User: The target is the copper homeostasis protein cutC homolog from Bacteroidota.

Target sequence: MIKAPFLLEACVETLPQAVQAAARGAHQLELCANLAQGGLTPSLELTGAVLQAVSIPVKVMIRPRAGDFVFPAAKIQEMRRSIVAFQALGVAHFVIGMATAAGYLDTAAIRDLATAFPDARFTVHKVIDEVRDPLPAIDALNTIPNIRSILTSGGAPTALAGAAAIRLFQSRLLAGRTVVAAGKITANNLAEVHAAIGATAYHGRKILGDLD

Starting minibinder sequence: DEEDEEEDPIEFTEEEQREFDEALELFPDLLRTSRGAYREYAEYPDRMTNRRFVRMVQRYARQ

Here is the predicted structure of the unmutated complex.
């Protein structure tokens, strides 16, 4: 069987969207609630329904509130109990992101969370595009065994505008880990984006066309 | 409507953290074995404080 040159990750917030994305050839899903606010933790009931309806991997967003990624202790504890609940449903891959008040990636908090769930895999989301010194941040993530990917637009509004930075992030991330390129990637521009970036995974709400 | 009067603290006391950690250890089994616990947690994801979570787990664990 000929393997696709790269993976397509559809970002979805409803059961019909998840089913449609899978039917259109998505290789994996990122499941969120409230994509209008950048994606929040989805409900257990939606997640259970999606897991029963599709056979492709489903990554679950763990983001307890809108706004910034500087979380107080109560929100960190909410993230932990959410991960436990989703693991009980069979979710193996989570999407997280935390920042310090000073504007750096909170690699200590990310390490603590990843270490607490050694059987889970993690993607660090686009918080990486908002933090100071993303390259040292990636160096730190490389030391955490179950941080398996980063989702990034290269610090730019679109993947095309961020292409040089995304390529740099790819070269810095440890071999065997994945950069998932993001930023207004659609079915219409995917070929152009791939020519510019050469990533192994691409992410978008419209990467497989408009979803119902 | 007034179910959210009890707010989570800015920082947990050592006792609150211990209670939370104990609840978290019990939670996977409760989700698997108690339809009531599953439904209660699933129905209130946006409204459940950590204090309410701990009390829910303690209540169902006392079967």
């Amino acid at each position: 069987m000929i393997k696709a040159p790269f993976l397509l990750e559809a970002c979805v917030e409803t059961l019909p969207q998840a089913v449609q994305a899978a039917a259109r050839g998505a290789h994996q899903l990122e499941l969120c609630a409230n994509l209008a606010q950048g994606g929040l933790t989805p409900s257990l009931e939606l997640t259970g329904a999606v897991l029963q309806a599709v056979s492709i991997p489903v990554k679950v967003m763990i983001r307890p509130r809108a706004g910034d990624f500087v979380f107080p202790a109560a929100k960190i504890q909410e993230m932990r109990r959410s991960i436990v609940a989703f693991q009980a449903l069979g979710v193996a891959h989570f999407v997280i992101g935390m920042a310090t008040a000073a504007g750096y990636l909170d690699t200590a908090a990310i390490r603590d969370l990843a270490t607490a769930f050694p059987d889970a895999r993690f993607t660090v989301h686009k918080v990486i595009d908002e933090v100071r010194d993303p390259l040292p941040a990636i160096d730190a993530l490389n030391t955490i065994p179950n941080i398996r990917s980063i989702l990034t637009s290269g610090g730019a509004p679109t993947a095309l505008a961020g292409a040089a930075a995304i390529r740099l992030f790819q070269s810095r991330l440890l071999a065997g880990r994945t950069v998932v390129a993001a930023g207004k990637i659609t079915a219409n521009n995917l070929a152009e984006v791939h020519a510019a970036i050469g990533a192994t995974a691409y992410h978008g709400r419209k990467i497989l066309g408009d979803l119902d | 409507d007034e179910e959210d009067e009890e707010e989570d603290p800015i920082e947990f006391t050592e006792e609150e953290q211990r209670e939370f950690d104990e609840a978290l250890e019990l939670f996977p089994d409760l989700l698997r074995t108690s339809r009531g616990a599953y439904r209660e947690y699933a129905e209130y994801p946006d409204r459940m404080t950590n204090r309410r979570f701990v009390r829910m787990v303690q209540r169902y664990a006392r079967q």

Expert: All structures and binding outcomes discussed here are computed predictions, not measurements.

User: Does L24W in the binder strengthen or weaken the complex?

Expert: It is predicted to weaken it greatly. L24, in the binder's second helix, rests against the target's R80, R81 and V84. With tryptophan there, no reliable binding arrangement emerges, perhaps because the double ring is too bulky. The starting design remains the running best.

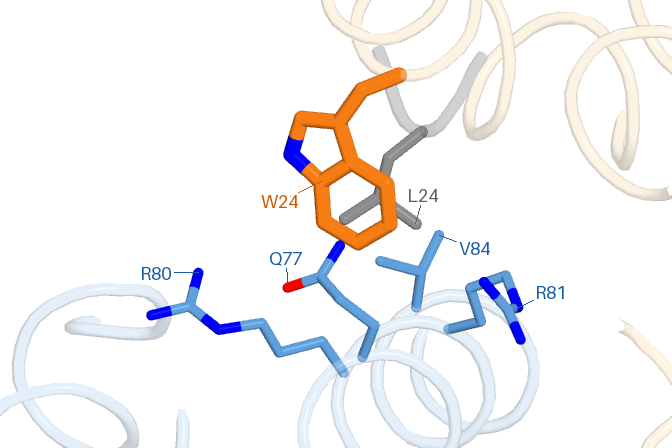
L24W beside target Q77, R80, R81 and V84, with the old side chain gray, the new one orange and target residues blue. These views use one predicted model apiece and draw its polar contacts as dashes; the text goes by what most predictions agree on, which may be fewer bonds.

User: Would T49W be a gain or a loss for binding?

Expert: A large predicted loss, so T49 stays. This binder loop residue only grazes target R81, yet the mutant cannot be placed confidently on the target. That faint contact does not explain so large an effect.

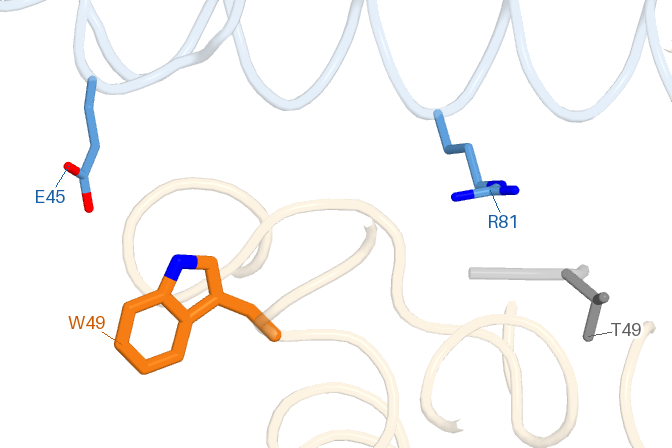
T49W, overlaid on the earlier design's pose, with target E45 and R81.

User: What does F27W do to the binder's affinity?

Expert: It sharply lowers predicted affinity. In the binder's second helix, F27 lies against target R81, V84 and A85. Tryptophan keeps R81 and V84 and hydrogen-bonds to the R81 backbone, while binder L31 gains V84, but the ring's contact with A85 goes. The larger ring may fit this helical surface poorly despite the added bond, and F27 stays.

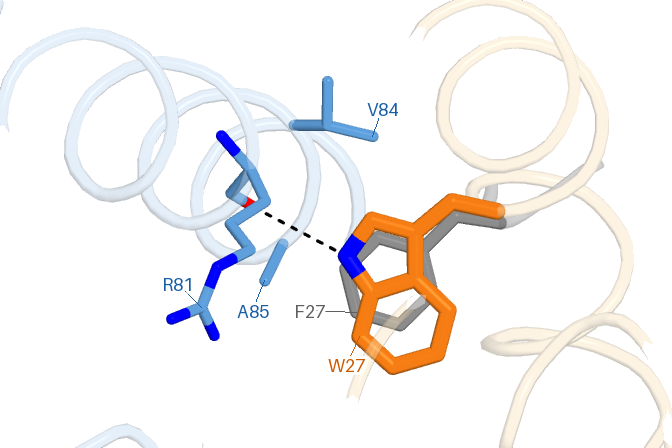
F27W with target R81, V84 and A85.

User: Rate Y38Q plus F53V as a modification to binding.

Expert: Most likely very harmful, by prediction, so neither is kept. Y38 in the binder's third helix touches target L44, and F53 in its fourth touches target R81. The mutant has no dependable pose. Losing aromatic surface is a plausible cause, but neither replacement can be blamed individually.

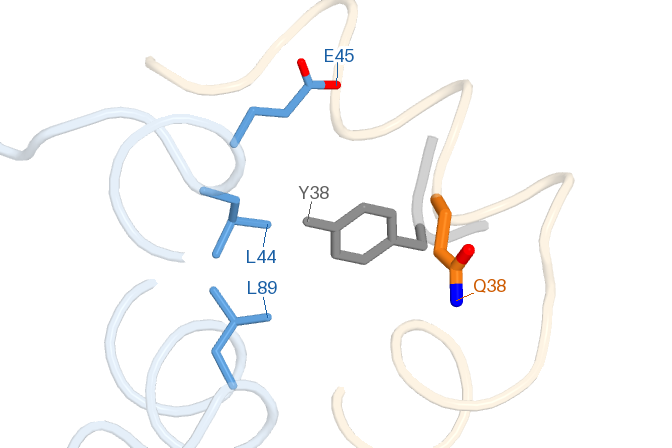
Y38Q, superimposed on the earlier pose, with target L44, E45 and L89.

User: Does L31F strengthen or weaken the complex?

Expert: It weakens the modelled complex severely and is dropped. L31, in the binder's second helix, meets target A85 and A88, whereas the mutant's placement is uncertain. Small alanines let a neighboring helix come close, which may leave too little room for a rigid ring.

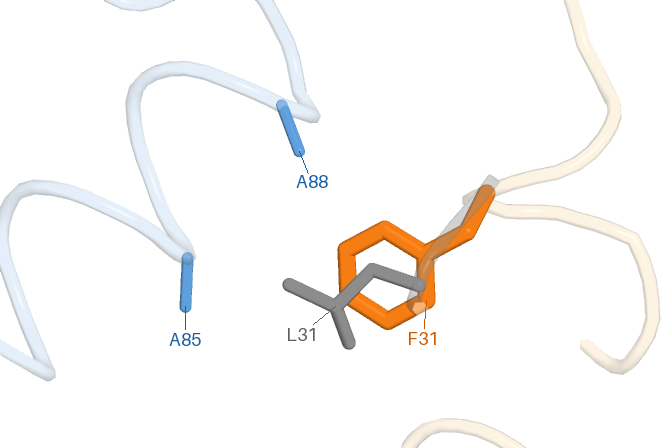
L31F with target A85 and A88.

User: Would F27S be a gain or a loss?

Expert: A large loss in predicted binding, so F27 remains. Serine removes the ring covering target R81, V84 and A85, and no convincing complex results. Since tryptophan also does badly, the position seems to need a hydrophobic group of about phenylalanine's size and shape.

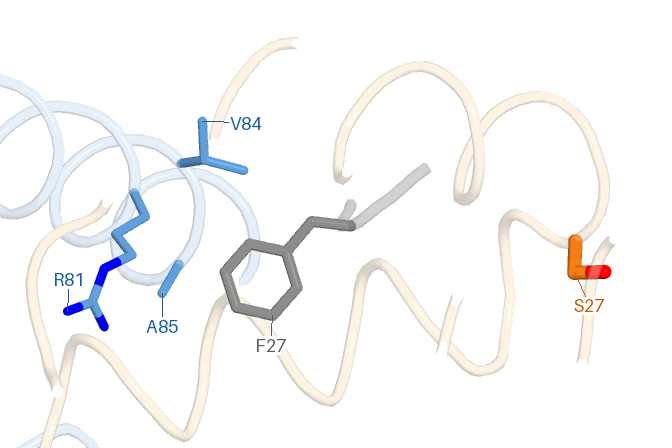
F27S, overlaid on the earlier pose, with target R81, V84 and A85.

User: What does P45G do to affinity?

Expert: It raises predicted affinity, and this mutant becomes the running best. P45, in a binder loop, just brushes target E78. Glycine makes no consistent target contact, but nearby binder M48 now settles against target R81. Proline restricts the backbone and glycine frees it, so the benefit may come from letting the loop adjust.

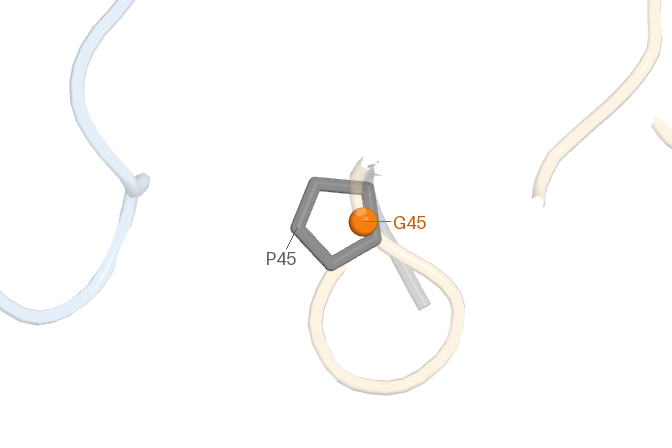
P45G, with no target residue near enough to be drawn.

User: How would you rate I10V together with F12Y?

Expert: Beneficial, the predictions suggest, and both join G45 in the running best. They sit in a binder loop. I10 skims target P72 and A73, and valine skims only A73. F12 touches target Q77, while tyrosine reaches A73 as well.

Elsewhere, binder G45 gains a backbone hydrogen bond to target R81, though packing is lost between binder Y41 and target L44 and between binder M48 and R81. Tyrosine's longer reach may help, but the credit cannot be divided between the replacements.

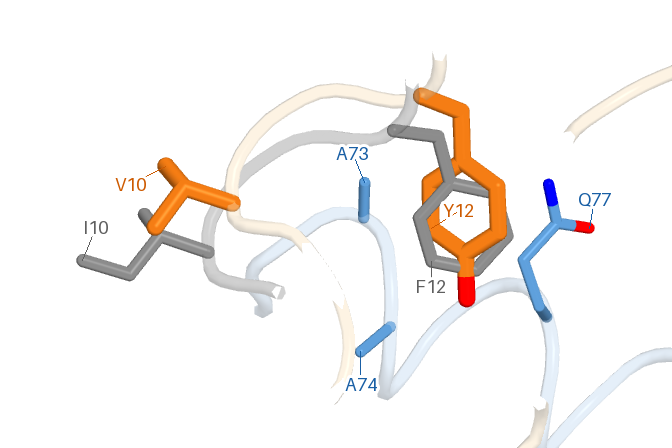
I10V and F12Y with target A73, A74 and Q77.

User: Does G45Y strengthen or weaken the complex?

Expert: It is expected to weaken it greatly, so G45 stays. Tyrosine lies against target T41, P42 and S43 and hydrogen-bonds to the P42 backbone, and binder Y41 and M48 recover their packing. However, position 45 loses its backbone bond to target R81, binder Y12 leaves target A73, and binder Y38 leaves target L44. Glycine outperforms both proline and tyrosine, suggesting that loop geometry matters more here than added contact.

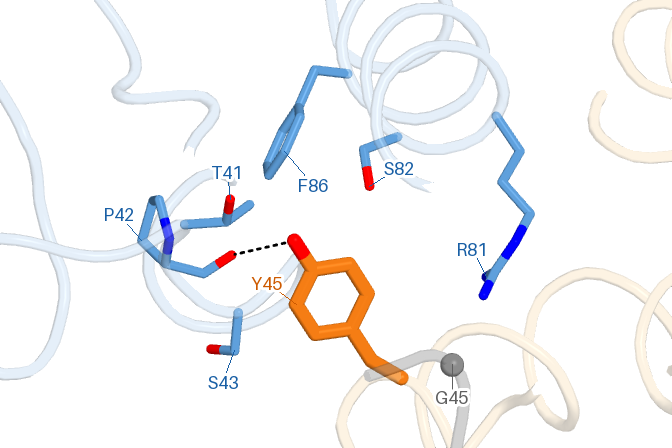
G45Y with target T41, P42, S43, R81, S82 and F86.

User: Would P28A be a gain or a loss for binding?

Expert: A predicted gain, carried into the running best. P28, in the binder's second helix, rests on target V84, which alanine scarcely reaches. Binder L31 now engages V84, and binder Y41 regains target L44 as binder Y38 loses it. Proline lacks the backbone hydrogen used in helical bonding, so alanine may give a more regular helix that seats its neighbors better.

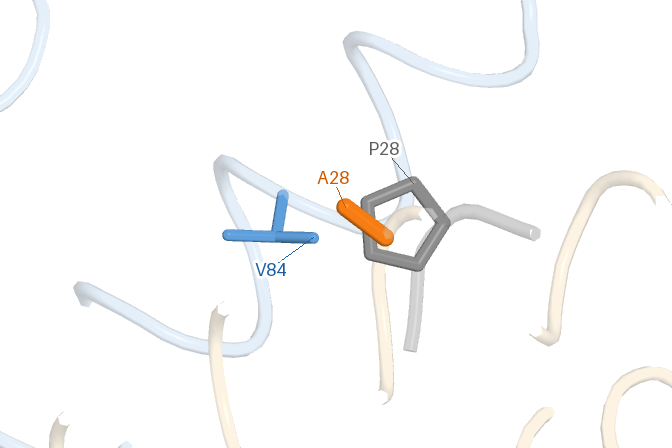
P28A with target V84.

User: What does L24V do to affinity?

Expert: It lowers computed affinity and is not kept. Binder L24 presses against target R80 and R81, whereas the shorter valine only grazes R80 and V84. Arginine has a hydrocarbon stem beneath its charged tip, and leucine seems suited to covering it, with valine too short and tryptophan too large.

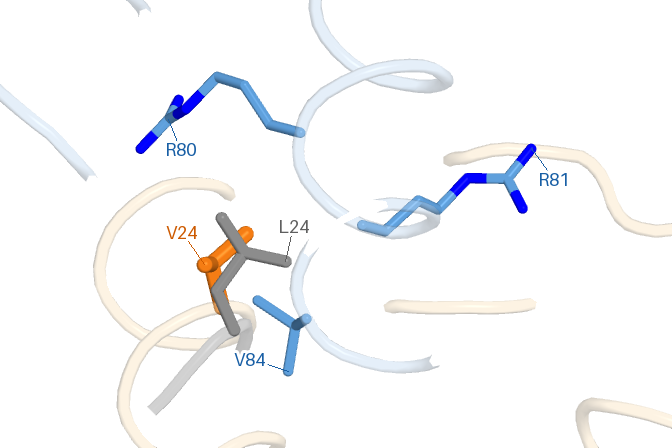
L24V with target R80, R81 and V84.

User: Rate V10I plus Y41S as a change to binding.

Expert: Very harmful, in all likelihood, with no trustworthy complex predicted, so neither is kept. V10I restores the original residue at a loop position that hardly meets target A73. Y41S removes a ring in the binder's third helix that contacts target L44, R81 and A85, along with a hydrogen bond to R81. That makes Y41S the likelier cause, though this mutant does not isolate it.

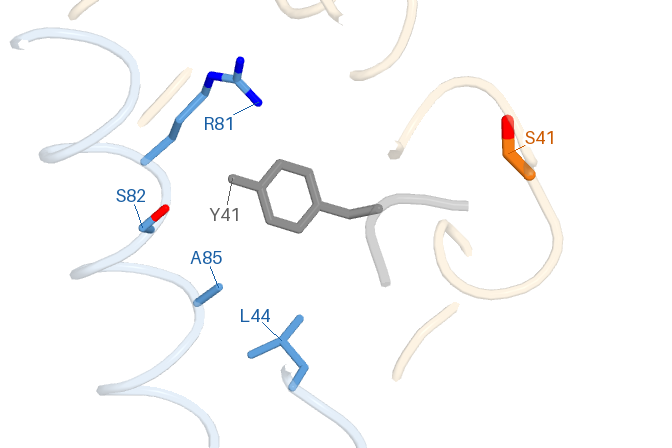
Y41S, superimposed on the earlier pose, with target L44, R81, S82 and A85.

User: Does F20N strengthen or weaken the complex?

Expert: It weakens the predicted complex, so F20 stays. From the binder's second helix, F20 spans target Q77 and R81, but asparagine keeps only Q77. Binder Y12 trades Q77 for target A74, and the hydrogen bonds from binder Q17 to Q77 and binder Y41 to R81 disappear. The ring may hold these long target side chains in place for other partners.

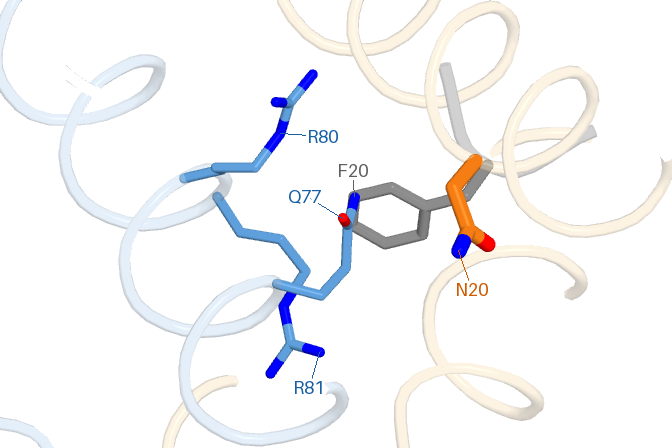
F20N with target Q77, R80 and R81.

User: Would N50V with F53M be a gain or a loss?

Expert: A large predicted loss, and both are dropped. In the binder's fourth helix, N50 hydrogen-bonds to the target's A74 backbone and to R81, while F53 leans on R81. The mutant finds no reliable pose. Valine's side chain cannot make those bonds and methionine lacks a flat aromatic face, so either or both could be responsible.

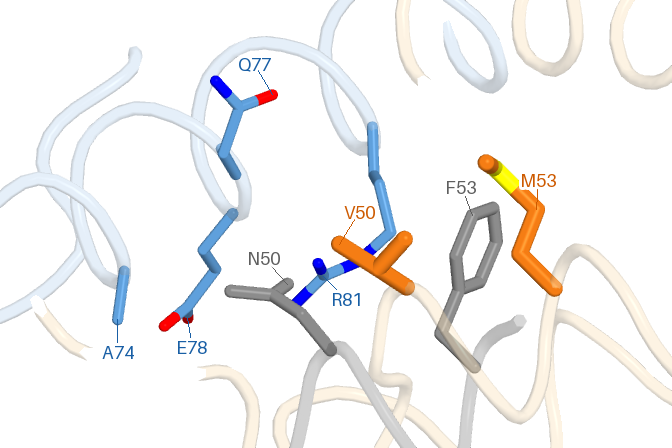
N50V and F53M with target A74, Q77, E78 and R81.

User: What does A42T do to affinity?

Expert: Nothing meaningful; predicted affinity holds steady. A42, in the binder's third helix, sits against target L44, and threonine touches it only lightly. This contact appears to tolerate a modest change, but with no advantage, the running best keeps alanine.

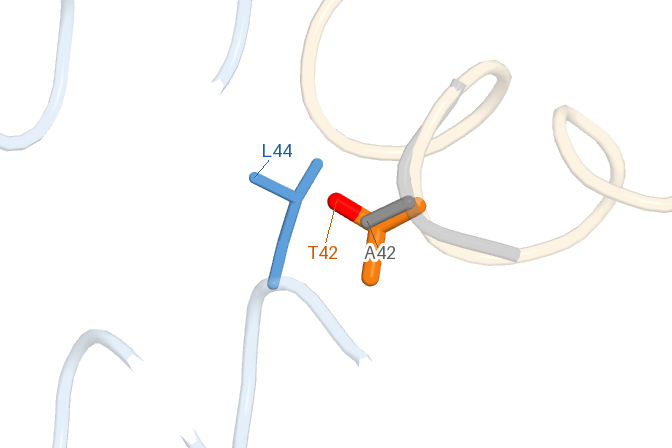
A42T with target L44.

User: How would you rate L24V combined with M48L?

Expert: Most likely very harmful to modelled binding, so neither is kept. V24 gives up leucine's packing against target R80 and R81 and merely brushes V84. In the binder loop, L48 retains methionine's backbone hydrogen bond to R81. L24V alone costs less, suggesting that M48L adds harm in this combination, although its contacts do not show why.

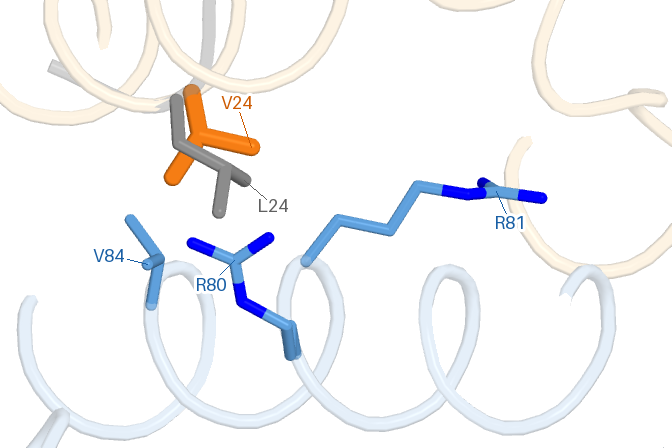
L24V with target R80, R81 and V84.

User: Does Y41E strengthen or weaken the complex?

Expert: It is predicted to weaken it drastically, so Y41 stays. Glutamate could in principle pair with target R81, but no credible binding arrangement appears. It lacks the ring that spans target L44, R81 and A85. Together with the serine-containing mutant, this suggests that polarity or opposite charge cannot substitute for tyrosine's broad surface.

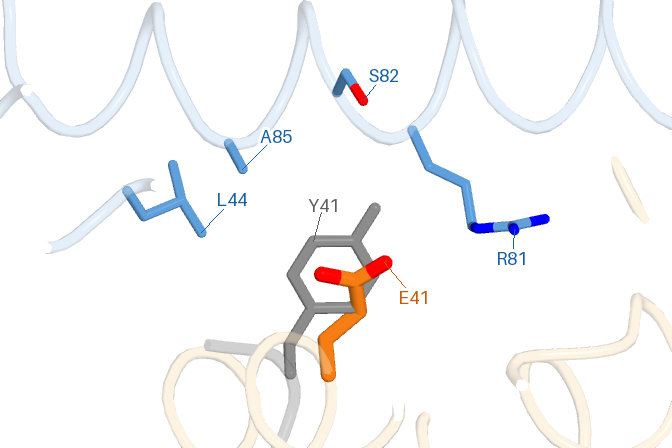
Y41E with target L44, R81, S82 and A85.

User: Would M48D be a gain or a loss?

Expert: A large computed loss, leaving the running best unchanged. Binder M48 hydrogen-bonds to target R81 through its backbone, which aspartate also has, yet the mutant has no well-defined pose. That bond alone does not explain the result. Methionine's long, flexible, nonpolar side chain may support the loop's shape, which would also fit the leucine-containing mutant.

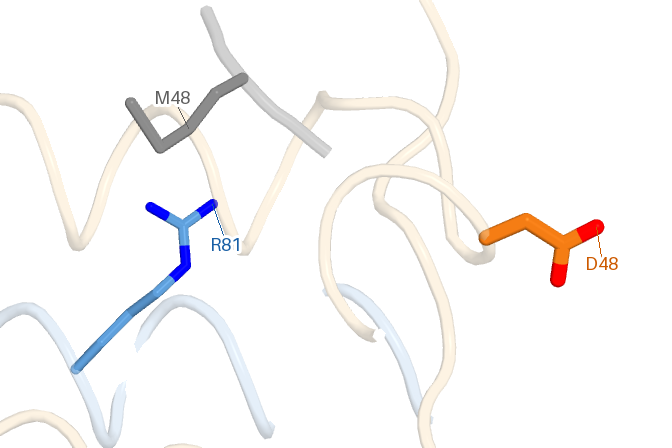
M48D, overlaid on the earlier pose, with target R81.

User: Which design is best overall, and what does this target want from a binder?

Expert: The best carries I10V, F12Y, P28A and P45G. It is predicted to bind far better than the start, with a confidently modelled interface.

Final sequence: DEEDEEEDPVEYTEEEQREFDEALELFADLLRTSRGAYREYAEYGDRMTNRRFVRMVQRYARQ

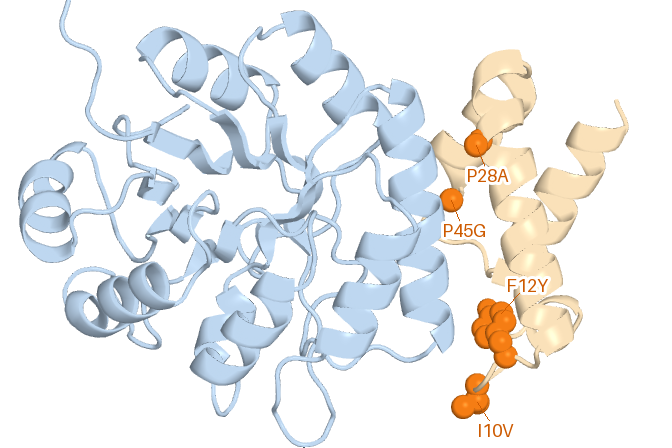
The whole final complex, with the target pale blue, the binder pale orange and side chains that differ from the start as orange spheres.

The predictions favor a binder that surrounds target R81 with both nonpolar surface and hydrogen bonds. Binder F20, L24, F27, Y41 and F53 supply the surface, while Y41, N50 and the backbones of G45 and M48 supply the bonds. N50 and F53 change only in paired replacements, so their individual importance is less certain.

To one side, the target's V84, A85 and A88 patch favors closely fitted hydrophobic groups, namely phenylalanine at binder position 27 and leucine at 31. To the other, binder Y12 covers target A73 and Q77. Binder Q17 hydrogen-bonds to Q77 and binder D21 forms a salt bridge with target R80, though no mutant tests either position.

The predictions also favor glycine at binder position 45, alanine over proline at 28, and methionine at 48. They argue against extra bulk at 24, 27, 31, 45 or 49, a shorter side chain at 24, and small polar or charged residues in place of the rings at 20, 27 and 41.